Redesigning a minibinder for a DUF721 protein

The target is a DUF721 domain-containing protein from Candidatus Yanofskybacteria: MFKSIGIITEKRKNFFKNRITKDNSVKDAMEEFLNIFFIKEKKLFKNKITVVISGNNLIISAPNKIVANEMAMRIGELTMIFKKKNLLFDRVIIK

The starting binder has 83 residues: NKEFDYYTKKISKILRKIARLLKKKRIKKRKEFFKKLRAYRYRFKIIKEGEKKGEDPELVKIAFKKLLEAAKKLYREVKRDIQ

The target site is mostly helical, with hydrophobic L44, I66, V67 and M73 among polar N64 and N69 and charged E41, K65 and E70. The binder meets it with helix 2, helix 3 and the loop between them. All structures here, and all verdicts on whether a change helps, harms or preserves binding, are computed rather than measured. Each design is built on and compared with the best so far, called the parent sequence, which is replaced only when outperformed.

1. Problem: What does I47M+E58D+V60E do? Solution: The modelled interaction gets much weaker, with no reliable placement of the binder. In the parent sequence, I47 and V60 graze target I66, and E58 rests on target L44. A new charge near hydrophobic I66 may be costly.

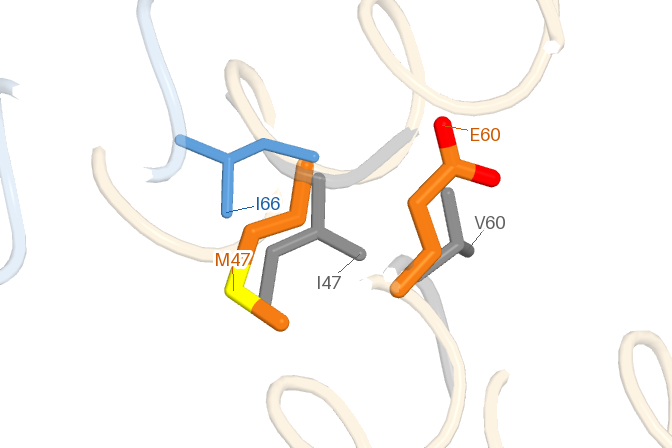
V60E and I47M are overlaid on the parent pose near target I66, with old side chains gray, new ones orange and target residues blue. Only one of the repeated predictions is pictured each time, with dashes for its possible hydrogen bonds; some don't hold up in repeat predictions, and the text doesn't count them.

2. Problem: How does R43L+E58P fare? Solution: It performs about the same in silico and is not kept. Leucine gives up the salt bridge to target E70 but touches E70 and M73, while proline still meets target L44. New contacts along binder helix 2 may offset losses at binder E55 and L59.

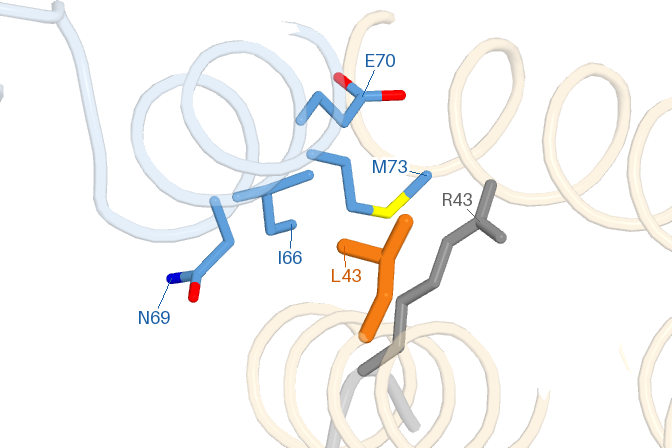
R43L is shown with target I66, N69, E70 and M73.

3. Problem: What follows from I46D+E55I+L59F? Solution: The design underperforms badly in silico, and its position is uncertain. Binder I46 originally lies against target K65 and I66, E55 against N64, and L59 against I66 and V67. Burying aspartate beside target I66 is one plausible cause.

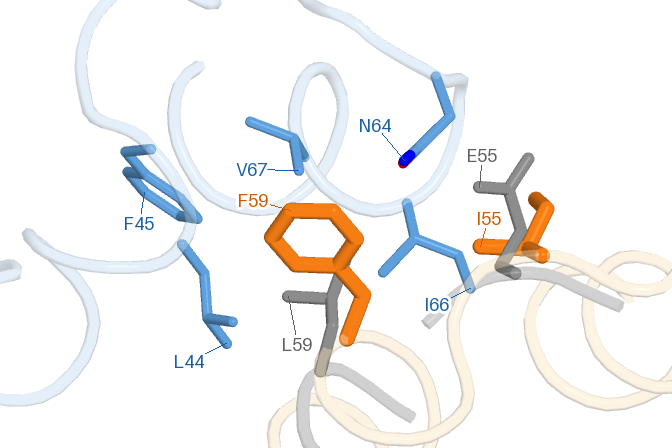
L59F and E55I appear with target L44, F45, N64, I66 and V67.

4. Problem: What is the effect of R43I+E55N+L59Y? Solution: A far weaker modelled interaction results, without a dependable structure. Isoleucine cannot reproduce the salt bridge from binder R43 to target E70, and tyrosine may bring a poorly accommodated hydroxyl toward target I66 and V67.

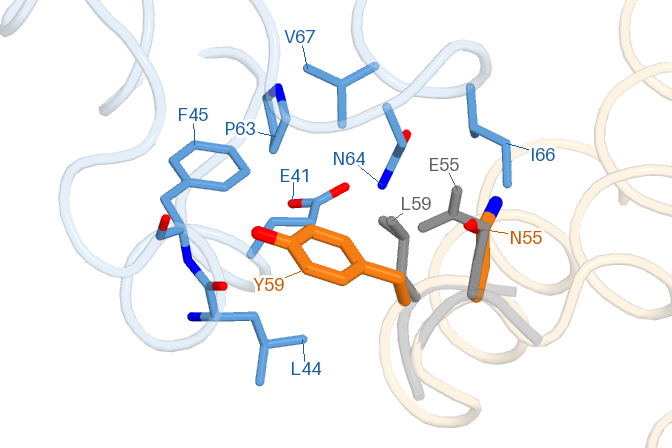
L59Y and E55N are drawn with target E41, F45, N64, I66 and V67.

5. Problem: How does I47L+L59E+V60A compare? Solution: It falls far behind in silico, with no clear docking. All three original side chains touch target I66, so adding a charge and trimming hydrocarbon probably spoils its hydrophobic cover.

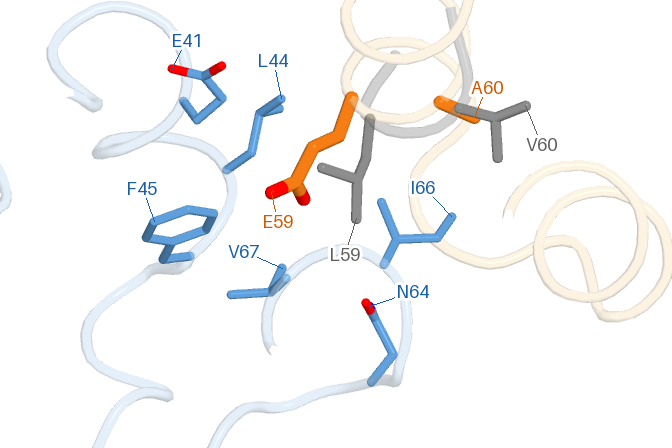
L59E and V60A are laid onto the parent pose near target L44, F45, I66 and V67.

6. Problem: What happens with I27V+R43Y+D81N? Solution: The modelled interaction weakens sharply, leaving the pose unresolved. Binder I27 and D81 have no lasting target contact, so suspicion falls on replacing R43, the partner of target E70 and M73, though effects on the fold remain possible.

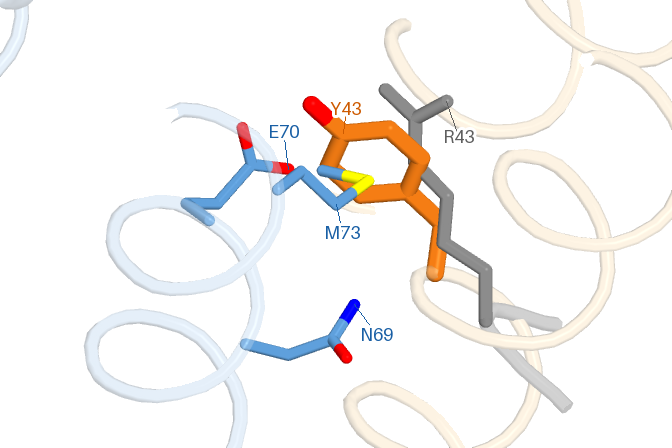
R43Y is overlaid on the parent pose beside target N69, E70 and M73.

7. Problem: What comes of Y42F+V60K+A63L? Solution: This design greatly underperforms in silico and cannot be placed reliably. In the parent sequence, Y42 skims target N69, while V60 and A63 skim target I66. Charge or bulk on this part of helix 3 may obstruct a close approach.

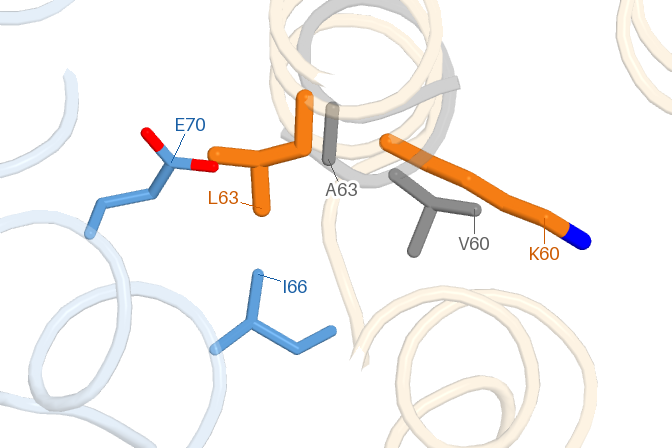
A63L and V60K appear with target I66 and E70.

8. Problem: Where does E55M+L59F lead? Solution: The modelled interaction gets stronger, and this becomes the parent sequence. Loop residue M55 loses the hydrogen bond to target N64 but lies across N64 and I66. Binder F59 keeps leucine's contacts and also reaches target E41, F45 and N64. Binder A39 and Y40 now meet target M73, while R43 trades its salt bridge for a hydrogen bond to target N69. Broader hydrophobic coverage probably helps, although design 3 shows that L59F guarantees no gain.

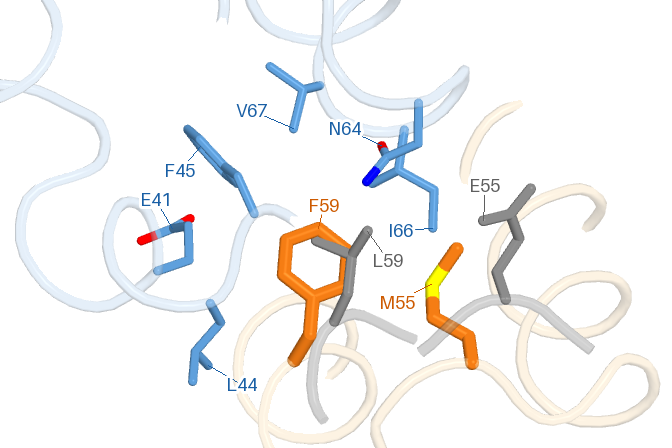
L59F and E55M are shown with target E41, L44, F45, N64, I66 and V67.

9. Problem: What does A39W+Y42T+F59N do? Solution: It underperforms heavily in silico, yielding no trustworthy pose. Small, polar asparagine seems a poor substitute for a ring against target F45, I66 and V67. Tryptophan could also crowd target M73.

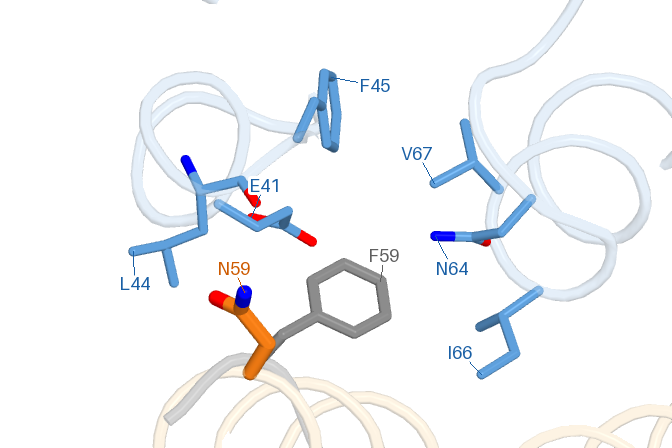
F59N is superimposed on the parent pose near target E41, F45, I66 and V67.

10. Problem: How does I47F+M55N+K66R fare? Solution: The modelled interaction is much weaker and its geometry uncertain. In the parent sequence, I47 and M55 cover target I66, while K66 pairs with target E41 and E70 and hydrogen-bonds to the backbone of target F37. Arginine keeps the charge but may fit differently, and the other changes may disturb the cover.

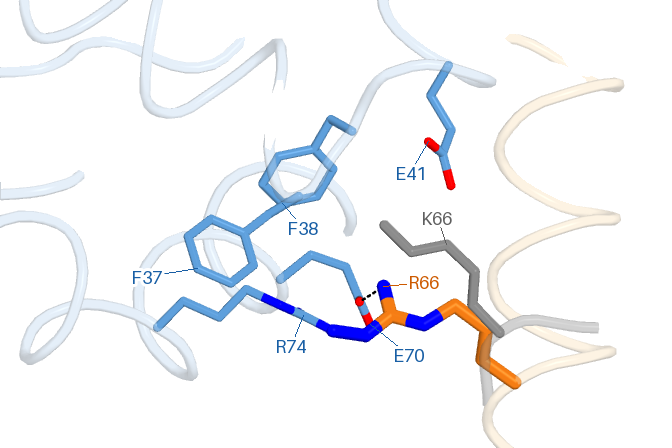
K66R is drawn with target F37, F38, E41, E70 and R74.

11. Problem: What results from A39F+Y42K+R43Y? Solution: In silico, it underperforms by a wide margin. Binder F39 spreads onto target N69 and A72, and Y43 adds target I66 and M73 plus a hydrogen bond to E70. Helix 3 loses packing against target K40, E41 and L44, but the contacts do not clearly explain so large a drop.

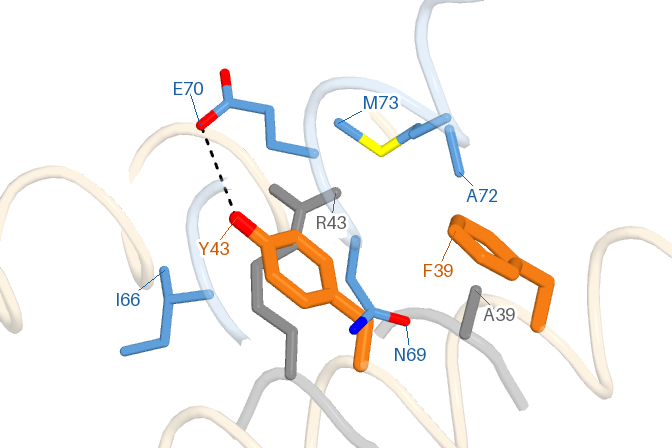
R43Y and A39F appear with target I66, N69, E70, A72 and M73.

12. Problem: What happens with K2P+R43F+A70F? Solution: It outperforms the parent sequence in silico and replaces it. Binder F43 forgoes the hydrogen bond to target N69 and lies across I66, N69, E70 and M73. Binder F70 reaches target M73 and R74, which alanine did not, while P2 stays off the interface. The rings plausibly help by flanking the methionine, though no change is isolated.

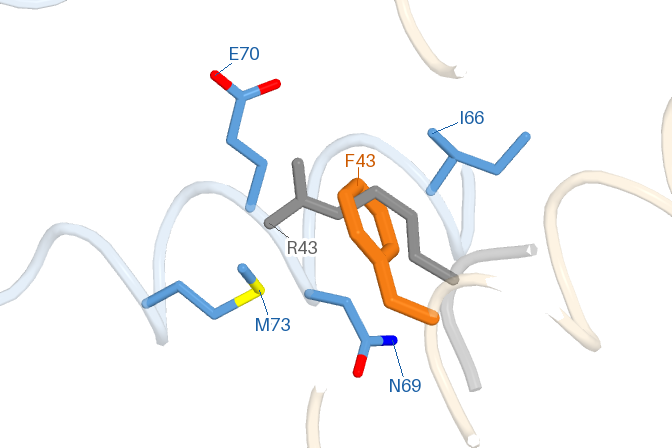
R43F is shown with target I66, N69, E70 and M73.

13. Problem: How does I27V+Y40I compare? Solution: The modelled interaction gets far weaker, with no settled arrangement. Binder I27 is off the interface, whereas Y40 leans on target M73, which the shorter, branched isoleucine may fail to reach.

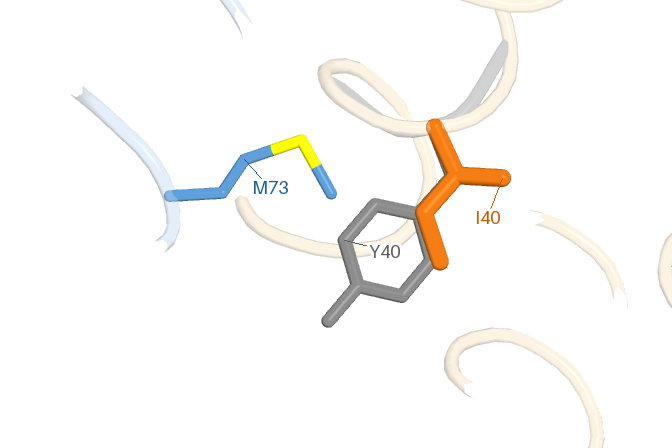
Y40I is laid onto the parent pose beside target M73.

14. Problem: What is the effect of F43R+F59L+F70A? Solution: Restoring these starting residues makes the design underperform severely in silico, without a credible pose. Rings disappear from around target M73 and from the patch at target F45 and V67, probably removing too much hydrophobic contact at once.

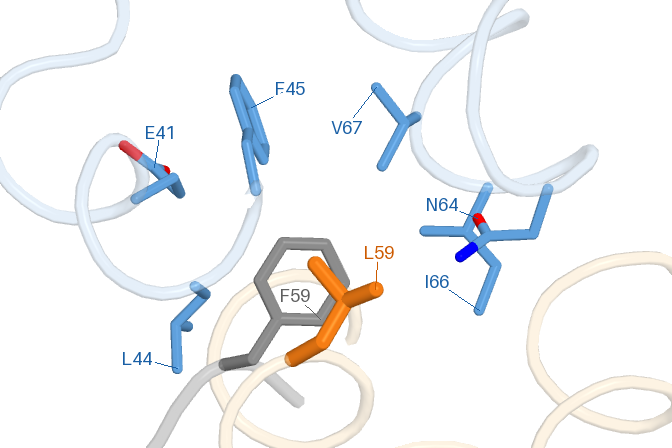
F59L is drawn with target E41, L44, F45, N64, I66 and V67.

15. Problem: What comes of I47V+I62L? Solution: The modelled interaction weakens greatly, and docking becomes uncertain. In the parent sequence, I47 touches target I66 and I62 touches target E41. Shape may matter closely here, but these contacts hardly explain such an effect from conservative changes.

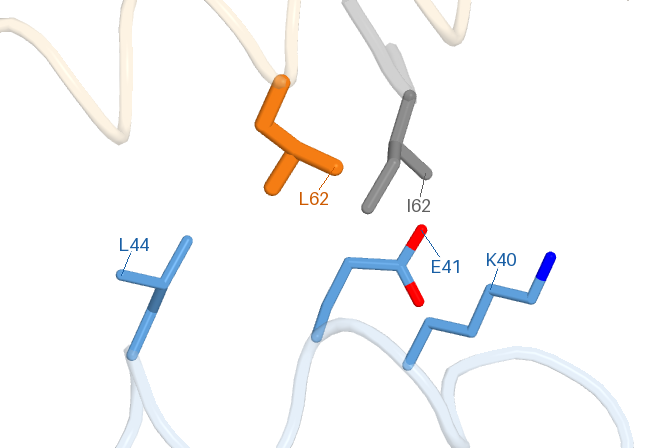
I62L appears with target K40, E41 and L44.

16. Problem: Where does I47V+D56M+E58Q lead? Solution: It also trails far behind in silico, with no reliable pose. Binder D56 and E58, both near target L44, lose their charges. The recurrence of I47V suggests that shortening the side chain against target I66 is harmful.

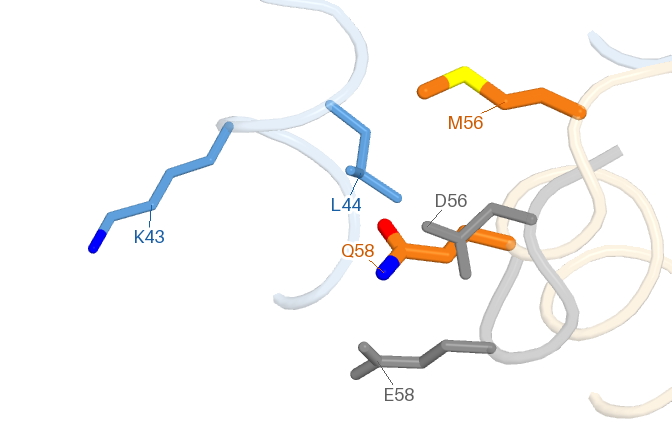
E58Q and D56M are shown with target K43 and L44.

17. Problem: What follows from Y42W+F43S+E58K? Solution: A much weaker modelled interaction leaves the complex poorly defined. Serine probably cannot replace the ring spanning target I66 to M73. Extra bulk near target N69 and charge reversal near target L44 may contribute.

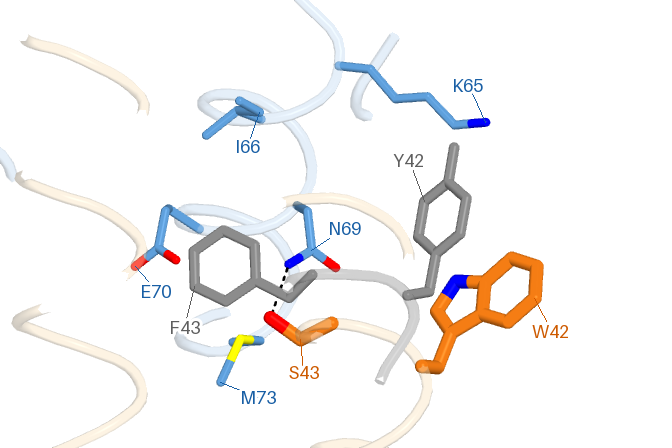
F43S and Y42W are drawn with target K65, I66, N69, E70 and M73.

18. Problem: What does Y42R+I46A+I82A do? Solution: The design outperforms in silico and becomes the parent sequence. Binder R42 only brushes target N69, and A46 leaves N69 while keeping target K65 and I66. Binder A82 is off the interface. Binder E49 gains a salt bridge to target K65, and F59 reaches target L44, so less bulk on helix 2 may let the binder settle differently.

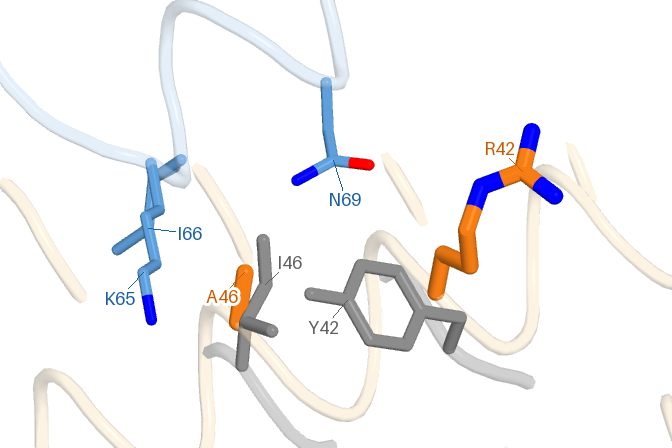
I46A and Y42R appear with target K65, I66 and N69.

19. Problem: How does D56E+F59L+I62L fare? Solution: The modelled interaction is essentially unchanged, so the parent sequence stays. Binder L59 keeps target E41, L44 and F45 but loses N64, I66 and V67. Binder E56 against target L44 and L62 against target K40 may compensate. This tolerance points toward the other changes in designs 14 and 15, although the background differs.

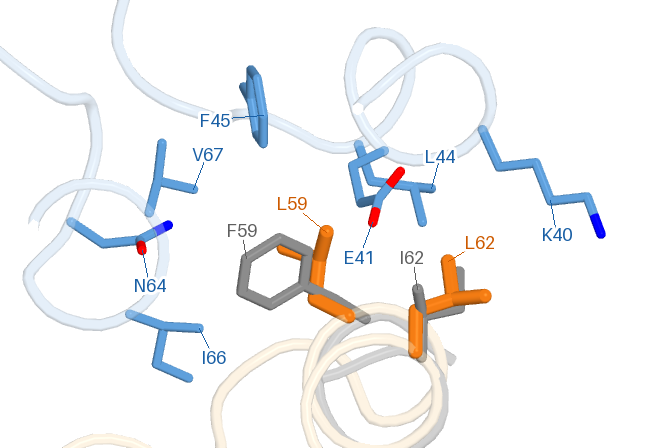
F59L and I62L are shown with target K40, E41, L44, F45 and I66.

Design 18 is the best overall, combining the changes from designs 8, 12 and 18 and far outperforming the start in silico: NPEFDYYTKKISKILRKIARLLKKKRIKKRKEFFKKLRAYRRFFKAIKEGEKKGMDPEFVKIAFKKLLEFAKKLYREVKRDAQ

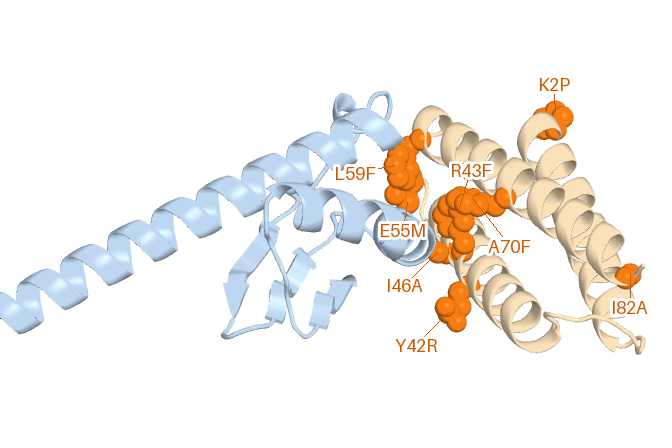
The final complex shows the target in pale blue and the binder in pale orange, with side chains that differ from the start as orange spheres.

The predictions favor broad hydrophobic coverage of this target. Binder Y40, F43 and F70 surround target M73 with aromatic rings. Binder F43, small A46, I47 and flexible M55 cover target I66, while binder F59 extends across target L44, F45 and V67, with leucine tolerated there in one combination. Complementary charges complete the interface: binder K66 pairs with target E41 and E70, and binder E49 with target K65.

The predictions disfavor designs with charges at binder positions 46 or 60, polar groups at 59, serine or tyrosine at 43, or the tested replacements for Y40 and I47. Because every design combines changes, these preferences are inferences about individual positions.